The target was a thioesterase from an Acidobacteriota bacterium, possibly just one of its domains.

Target sequence: MIAAGRPAVFNAQADAVRRRLLRPWSFKAYLWLKLPLAACAGLSLRQLDEAGCTVGLPGGWRTQNPFRSTYFAAQAMAAEMSTGAPAMVLVRGAPASVSMILREIEAAFTRKIQGPSQFTFDDVAGLSAAVDRAASSGESESYTGRSVGRGPDGEPAAEFRVTWSFKRRT

Starting nanobody, numbered sequentially along the chain: QVKLEESGGGLVQAGGSLRLSCAASGSTSSIPRSGWFRQAPGKEREFVADIYPSSGSTYYADSVKGRFTIYRDNYKNTVYLQMNSLKPEDTAVYYCNAYSSSSRADYWGQGTQVTVSS

A model of the two together, with the target as the first chain:
């Protein structure tokens, strides 16, 4: 099983941070201390593992726009977090101190979302490679992740491209 | 709970091509990360190719880069490995792999034999 030759994306240090974030109370505490806007919006961390990261929005009054669909800013926040949470975990596990900065968010909205939604980013291996290159080279490394938002019908409703910059601290 | 079935292996002359298929079935509606591994007799199983179906990101071992192409049909829940310019060194049992978030475990197919004659 372990001898399959596929390297783990999360090393032991990263895995400890990952597991802590997946505890609902720990995540809520983190949001209220560091990202209260996300806490007010009701973001939840549904999945963070070798297959990707999924962030949930509850829907309803807190996150709706005047047309009773999900407000674009709540969607952007969830999409950003679906890339940012795994990035933060990978940075915490890196062998050097690495900074991460959001550079760009690009969005396309193709269907309205009414009710609960999920935002999923899956290329954790590519993200890990970018963090590793920044840690080892000391050069600024750019990475663009794709997050797809889906409402209750499960069909793609929004696509976000979120660009992070990583750089080793000196 | 996830079952993987490989097909498409066989005997081919060096320089030839084969396409492997891996059909997934079971309790999950999708397999978010999947790929191919191979094991030659007396050697350790080695990574060949990987795909993330949503992003479309693909990753290859150096020994197959440029010759093999992994792709996925999300509608059919099937992963393919197109193997071109085959060499005798590619002779191995090829295994389909999928990672399940719900079980946090890798699932493996039974394997399909690929034999490349010189």
């Amino acid at each position: 099983m372990i001898a399959a030759g596929r390297p783990a994306v999360f090393n032991a240090q990263a895995d400890a941070v990952r597991r802590r974030l997946l505890r609902p109370w720990s995540f809520k505490a983190y949001l209220w201390l560091k990202l209260p806007l996300a806490a007010c919006a009701g973001l939840s961390l549904r999945q963070l593992d070798e297959a990707g990261c999924t962030v949930g929005l509850p829907g309803g009054w807190r996150t709706q726009n005047p047309f009773r669909s999900t407000y674009f800013a709540a969607q952007a926040m969830a999409a950003e977090m679906s890339t940012g949470a795994p990035a933060m975990v990978l940075v915490r596990g890196a062998p050097a101190s690495v900074s991460m900065i959001l550079r760009e968010i690009e969005a396309a909205f193709t269907r309205k979302i009414q009710g609960p939604s999920q935002f999923t980013f899956d290329d954790v291996a590519g993200l890990s490679a970018a963090v590793d290159r920044a840690a080892s080279s000391g050069e600024s490394e750019s990475y663009t992740g794709r997050s797809v938002g889906r409402g209750p019908d499960g069909e793609p409703a929004a696509e976000f491209r979120v660009t992070w910059s990583f750089k080793r601290r000196t | 709970q996830v079952k993987l079935e490989e097909s498409g292996g066989g005997l081919v002359q060096a320089g030839g091509s084969l396409r492997l298929s891996c059909a997934a079935s079971g309790s999950t509606s999708s397999i978010p990360r999947s790929g191919w591994f191979r094991q030659a007799p007396g050697k350790e199983r080695e990574f060949v190719a990987d795909i993330y179906p949503s992003s479309g990101s693909t990753y290859y071992a150096d020994s197959v880069k440029g010759r093999f192409t992994i792709y996925r049909d999300n509608y059919k829940n099937t992963v393919y490995l197109q193997m071109n310019s085959l060499k005798p060194e590619d002779t191995a049992v090829y295994y389909c792999n999928a990672y399940s978030s719900s079980s946090r475990a890798d699932y493996w197919g039974q394997g399909t034999q690929v034999t490349v004659s010189s």

Every structure and binding outcome here was computed, not measured.

## Design 1

Once P32E, R33K, S54I and S55G were introduced into the nanobody, the predicted interaction weakened sharply. In CDR1, R33 had formed a salt bridge with target E50, while the CDR2 serines had hydrogen-bonded to target D122. The variant found no reliable pose, so we couldn't single out a cause.

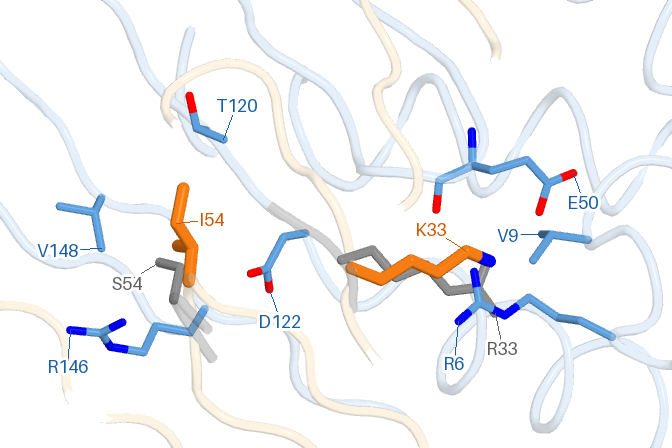
R33K and S54I are overlaid on the parent's pose near target R6, E50 and D122, with old side chains gray, new ones orange and target residues blue. The close-ups each come from a single predicted structure, whose polar contacts are dashed; only those that persist from model to model count as bonds in the text.

## Design 2

Y52R with Y99L, compared with the parent sequence, produced far looser predicted binding. Y52 had lain along target residues D122 to A125, and Y99 against D49 to A51. No convincing complex emerged, perhaps because these patches favored broad aromatic rings.

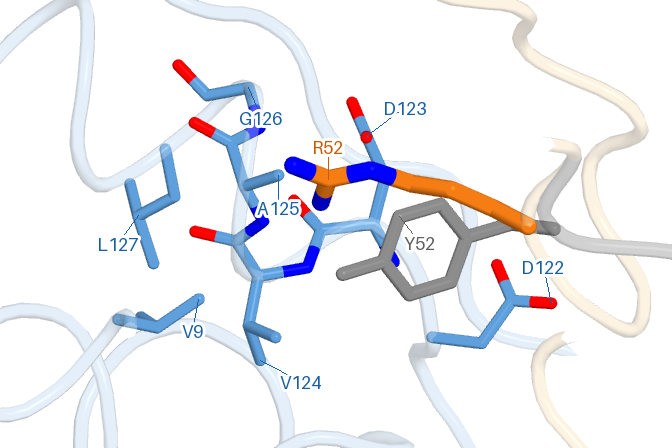
Y52R is overlaid on the parent's pose beside target D122 to A125.

## Design 3

Following D50S and S57F, the complex showed severely impaired predicted binding. The binder's D50 had paired with target R6, and S57 had hydrogen-bonded to target D123. Serine lacks the charge and phenylalanine the hydroxyl, which may explain the unresolved pose.

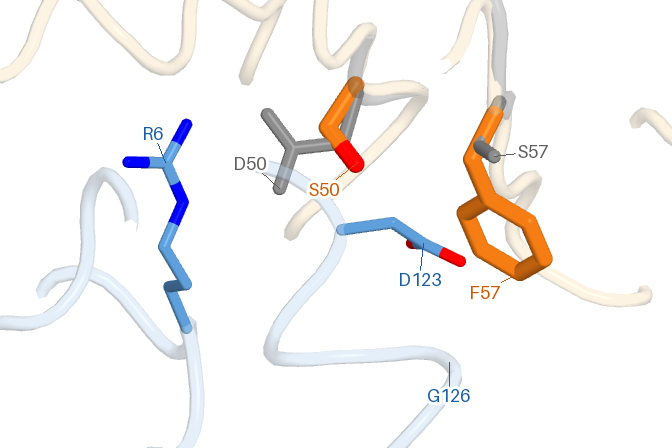
D50S and S57F are overlaid on the parent's pose near target R6 and D123.

## Design 4

S54A with R104K was computed to be a much worse binder. Alanine removed a hydroxyl that had bonded to target R146, while lysine retained a positive charge where R104 had neared target R18. With the placement uncertain, neither could be blamed individually.

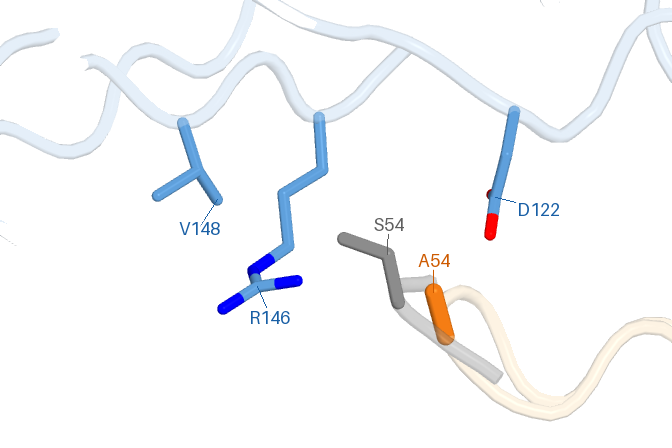
S54A is shown with target D122, R146 and V148.

## Design 5

The variant carrying S34G, S54N, S57F and Y59K was predicted to lower affinity greatly, and it docked inconclusively. S34 had made no steady contact, but S57 and Y59 had both hydrogen-bonded to target D123. Losing those hydroxyls, along with Y59's packing on target A125 and G126, may have contributed.

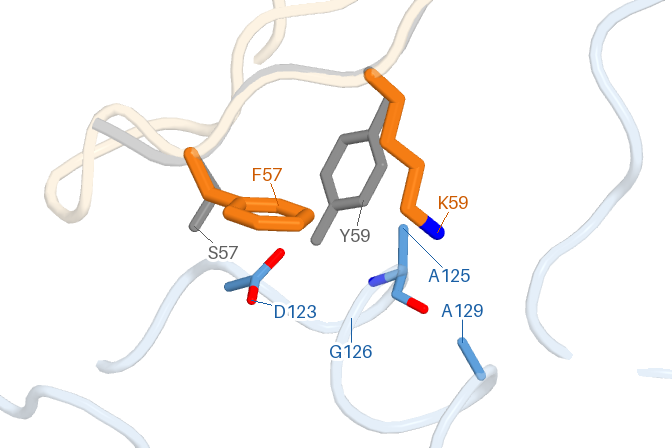
Y59K and S57F are overlaid on the parent's pose near target D123, A125 and G126.

## Design 6

For the Y52S and S54A variant, predicted affinity declined steeply. Both original residues had rested against target D122, and both replacements were smaller. That plausibly left CDR2 too little contact surface, though we had no dependable structure to check.

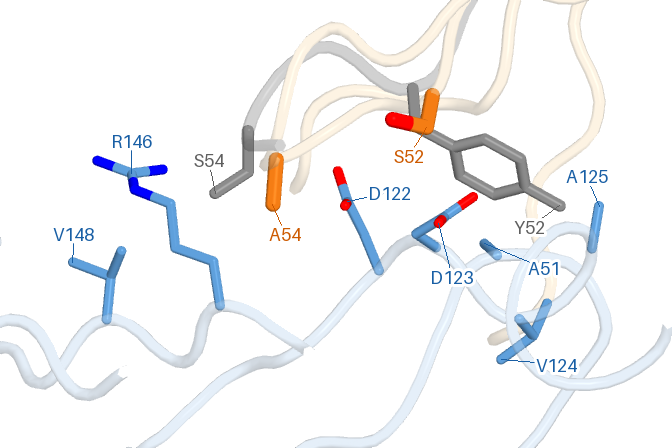
Y52S and S54A are overlaid on the parent's pose near target D122, A125 and R146.

## Design 7

Once P32E and P53K went in, the modelled interaction became far weaker, with no settled pose. The prolines had only grazed target A51 and D122, respectively, so their contacts didn't explain the result.

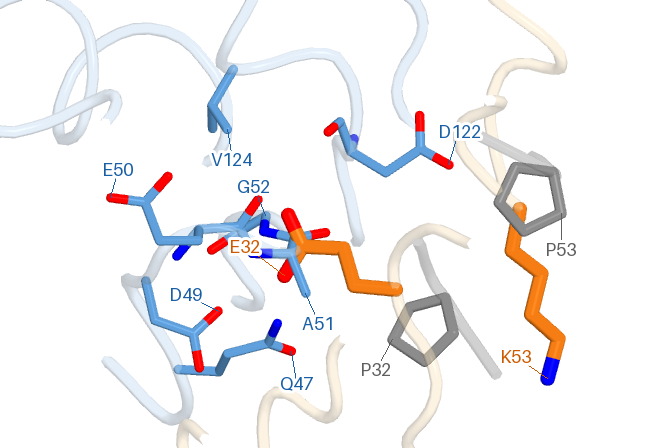
P32E and P53K are overlaid on the parent's pose near target D49, A51 and D122.

## Design 8

S101G with S102T, both in CDR3, gave looser predicted binding than the parent sequence. S101 had hydrogen-bonded to target Q47 and D49, which glycine merely brushed, and T102, like the serine before it, found no steady partner. New contacts elsewhere, with target M1, A3 and R6, apparently didn't compensate.

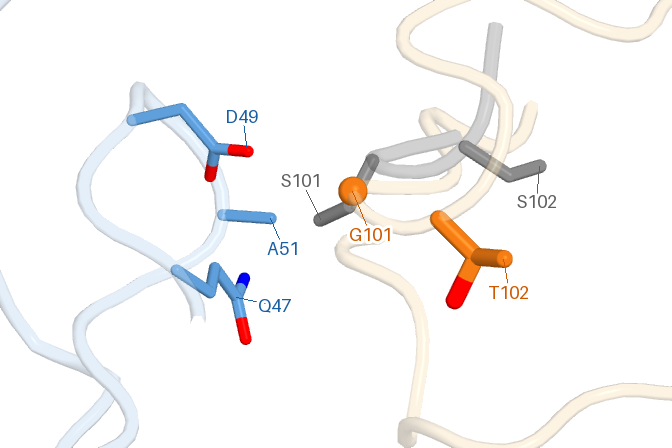
S101G and S102T are shown with target Q47, D49 and A51.

## Design 9

Following S54T and Y59H, predicted binding was heavily impaired. Threonine kept a hydroxyl where serine had bonded to target R146, but histidine may have lacked tyrosine's reach toward target D123. The pose was too uncertain to tell.

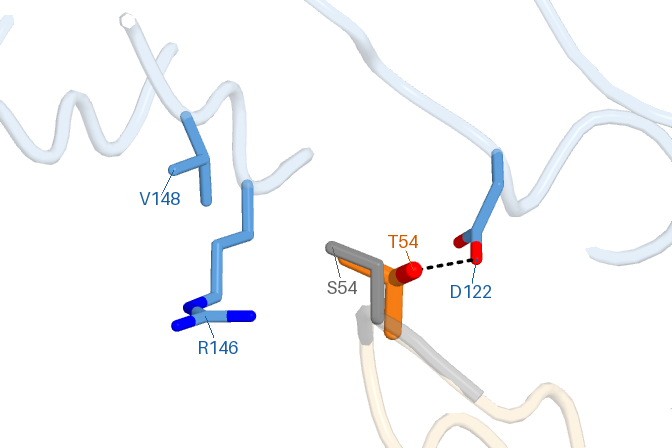
S54T is shown with target D122, R146 and V148.

## Design 10

P32N with S54V came out as a better predicted binder and became the parent sequence. N32 made only glancing contacts. V54 gave up serine's side-chain hydrogen bond but kept the backbone bonds to target D122 and R146, and added packing on T120 and V148. Meanwhile, the binder's Y52 traded target D123 to A125 for A51.

A compact hydrophobic group seemed to suit this strand surface. But isoleucine and threonine had appeared here in losing combinations, and valine was never tested alone.

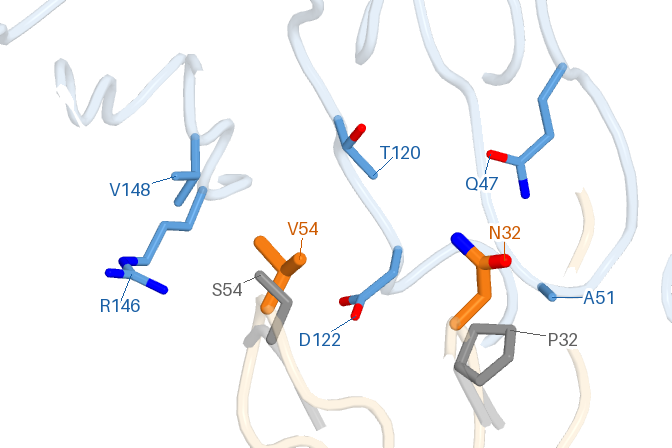
S54V and P32N are shown with target A51, T120, D122 and V148.

## Design 11

The N32R, R33F, S55T and S57N variant was classed as strongly affinity-lowering in the prediction. R33 had packed on target R6 and A51, while S55 and S57 had bonded to target D122 and D123. Threonine and asparagine can also donate hydrogen bonds, but without a trustworthy pose, their fit remained unknown.

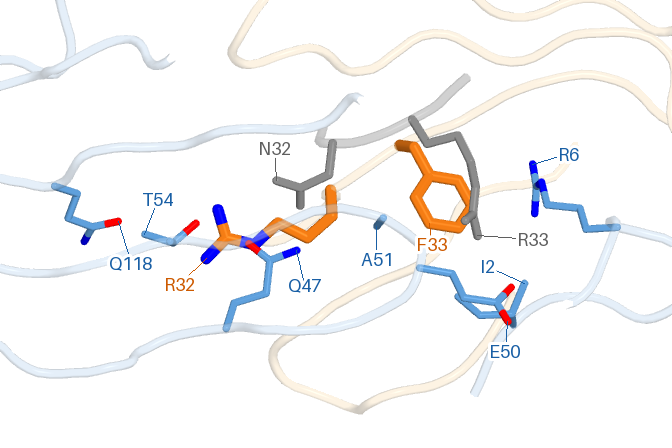
R33F and N32R are shown with target R6, Q47, E50 and A51.

## Design 12

With R33K, Y52K, P53V and S101P, computed affinity fell dramatically, and no clear docking position remained. The variant lacked the ring that had covered target A51 and D122, and the hydroxyl that had engaged target Q47 and D49. Proline might also have constrained CDR3.

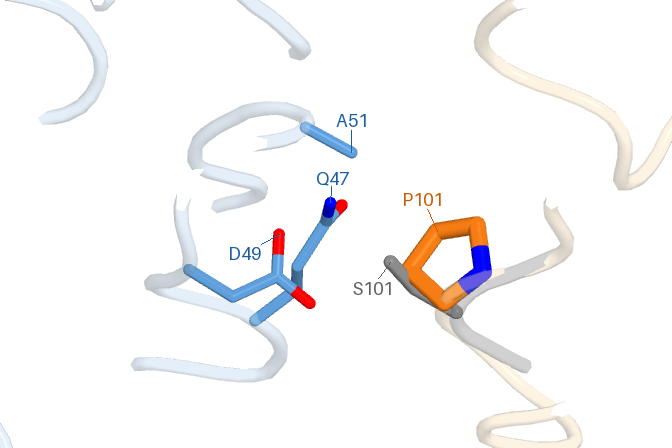
S101P is overlaid on the parent's pose near target Q47, D49 and A51.

## Design 13

Once R33F and Y59I were introduced, the predicted interaction weakened drastically, leaving the pose in doubt. Isoleucine couldn't reproduce Y59's hydrogen bonds to target D123 and the G126 backbone. Phenylalanine removed a like charge beside target R6, but any benefit was evidently outweighed.

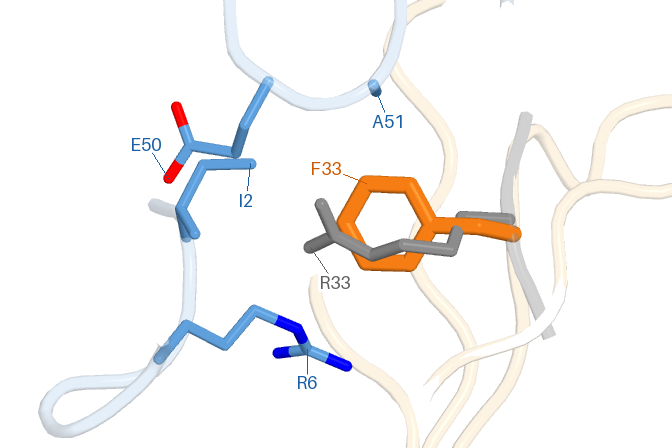
R33F is shown with target R6, E50 and A51.

## Design 14

S101G with S102I produced tighter predicted binding than the parent sequence, and both were carried forward. Glycine again forfeited the hydrogen bonds to target Q47 and D49, but I102 packed on target T54, where serine had held no steady contact. The pose shifted: binder S29 reached target G154, R33 and F37 left target R6, and Y59 lost its bond to target D123.

Recall that S101G had lost alongside threonine. That suggested a role for isoleucine's larger hydrophobic surface, although the parent sequences also differed.

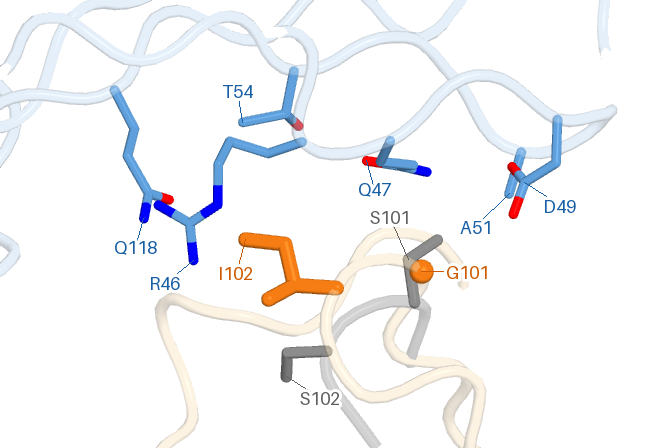
S101G and S102I are shown with target Q47, D49 and T54.

## Design 15

Following S29Y, S34V, P53S and S103D, the complex showed improved predicted binding, and all were kept. Y29 packed on target G154, as serine had. S53 made a backbone hydrogen bond to target D122, which proline had only skimmed, possibly helped by a freer backbone. V34 and D103 had no steady contacts. Elsewhere, binder N32 packed on target A51 and R33 returned to target R6, while S57 lost its bond to target D123. We couldn't apportion the credit.

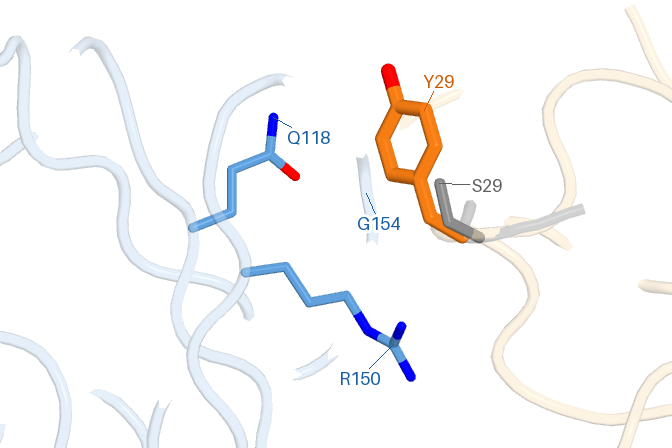
S29Y is shown with target Q118, R150 and G154.

## What the predictions favored

That last design was the best overall, with a confidently modelled interface and far better predicted binding than the starting nanobody.

Final sequence: QVKLEESGGGLVQAGGSLRLSCAASGSTYSINRVGWFRQAPGKEREFVADIYSVSGSTYYADSVKGRFTIYRDNYKNTVYLQMNSLKPEDTAVYYCNAYSGIDRADYWGQGTQVTVSS

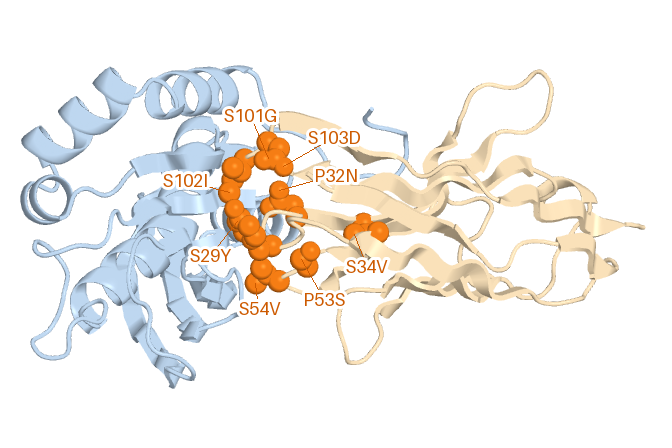
The final complex shows the target in pale blue, the binder in pale orange and the substituted side chains as orange spheres.

So what did this target want? The predictions favored a CDR2 that hydrogen-bonded to target D122 through the backbone at binder positions 53 to 55 and a small hydroxyl side chain at 55. They favored valine at 54 against target T120, R146 and V148, and isoleucine at 102 against target T54.

The binder's Y52 and Y99 supplied aromatic packing around target A51, N32 offered an amide to target Q47, and Y29 touched target G154. Near the target's N-terminus, the binder's acidic D50 paired with R6, flanked by the framework rings F37 and F47.

The predictions disfavored combinations that replaced binder R33, D50, Y52, S55, S57, Y59 or Y99, or put a charge at 32. Those warnings were tentative, since no substitution was tested alone.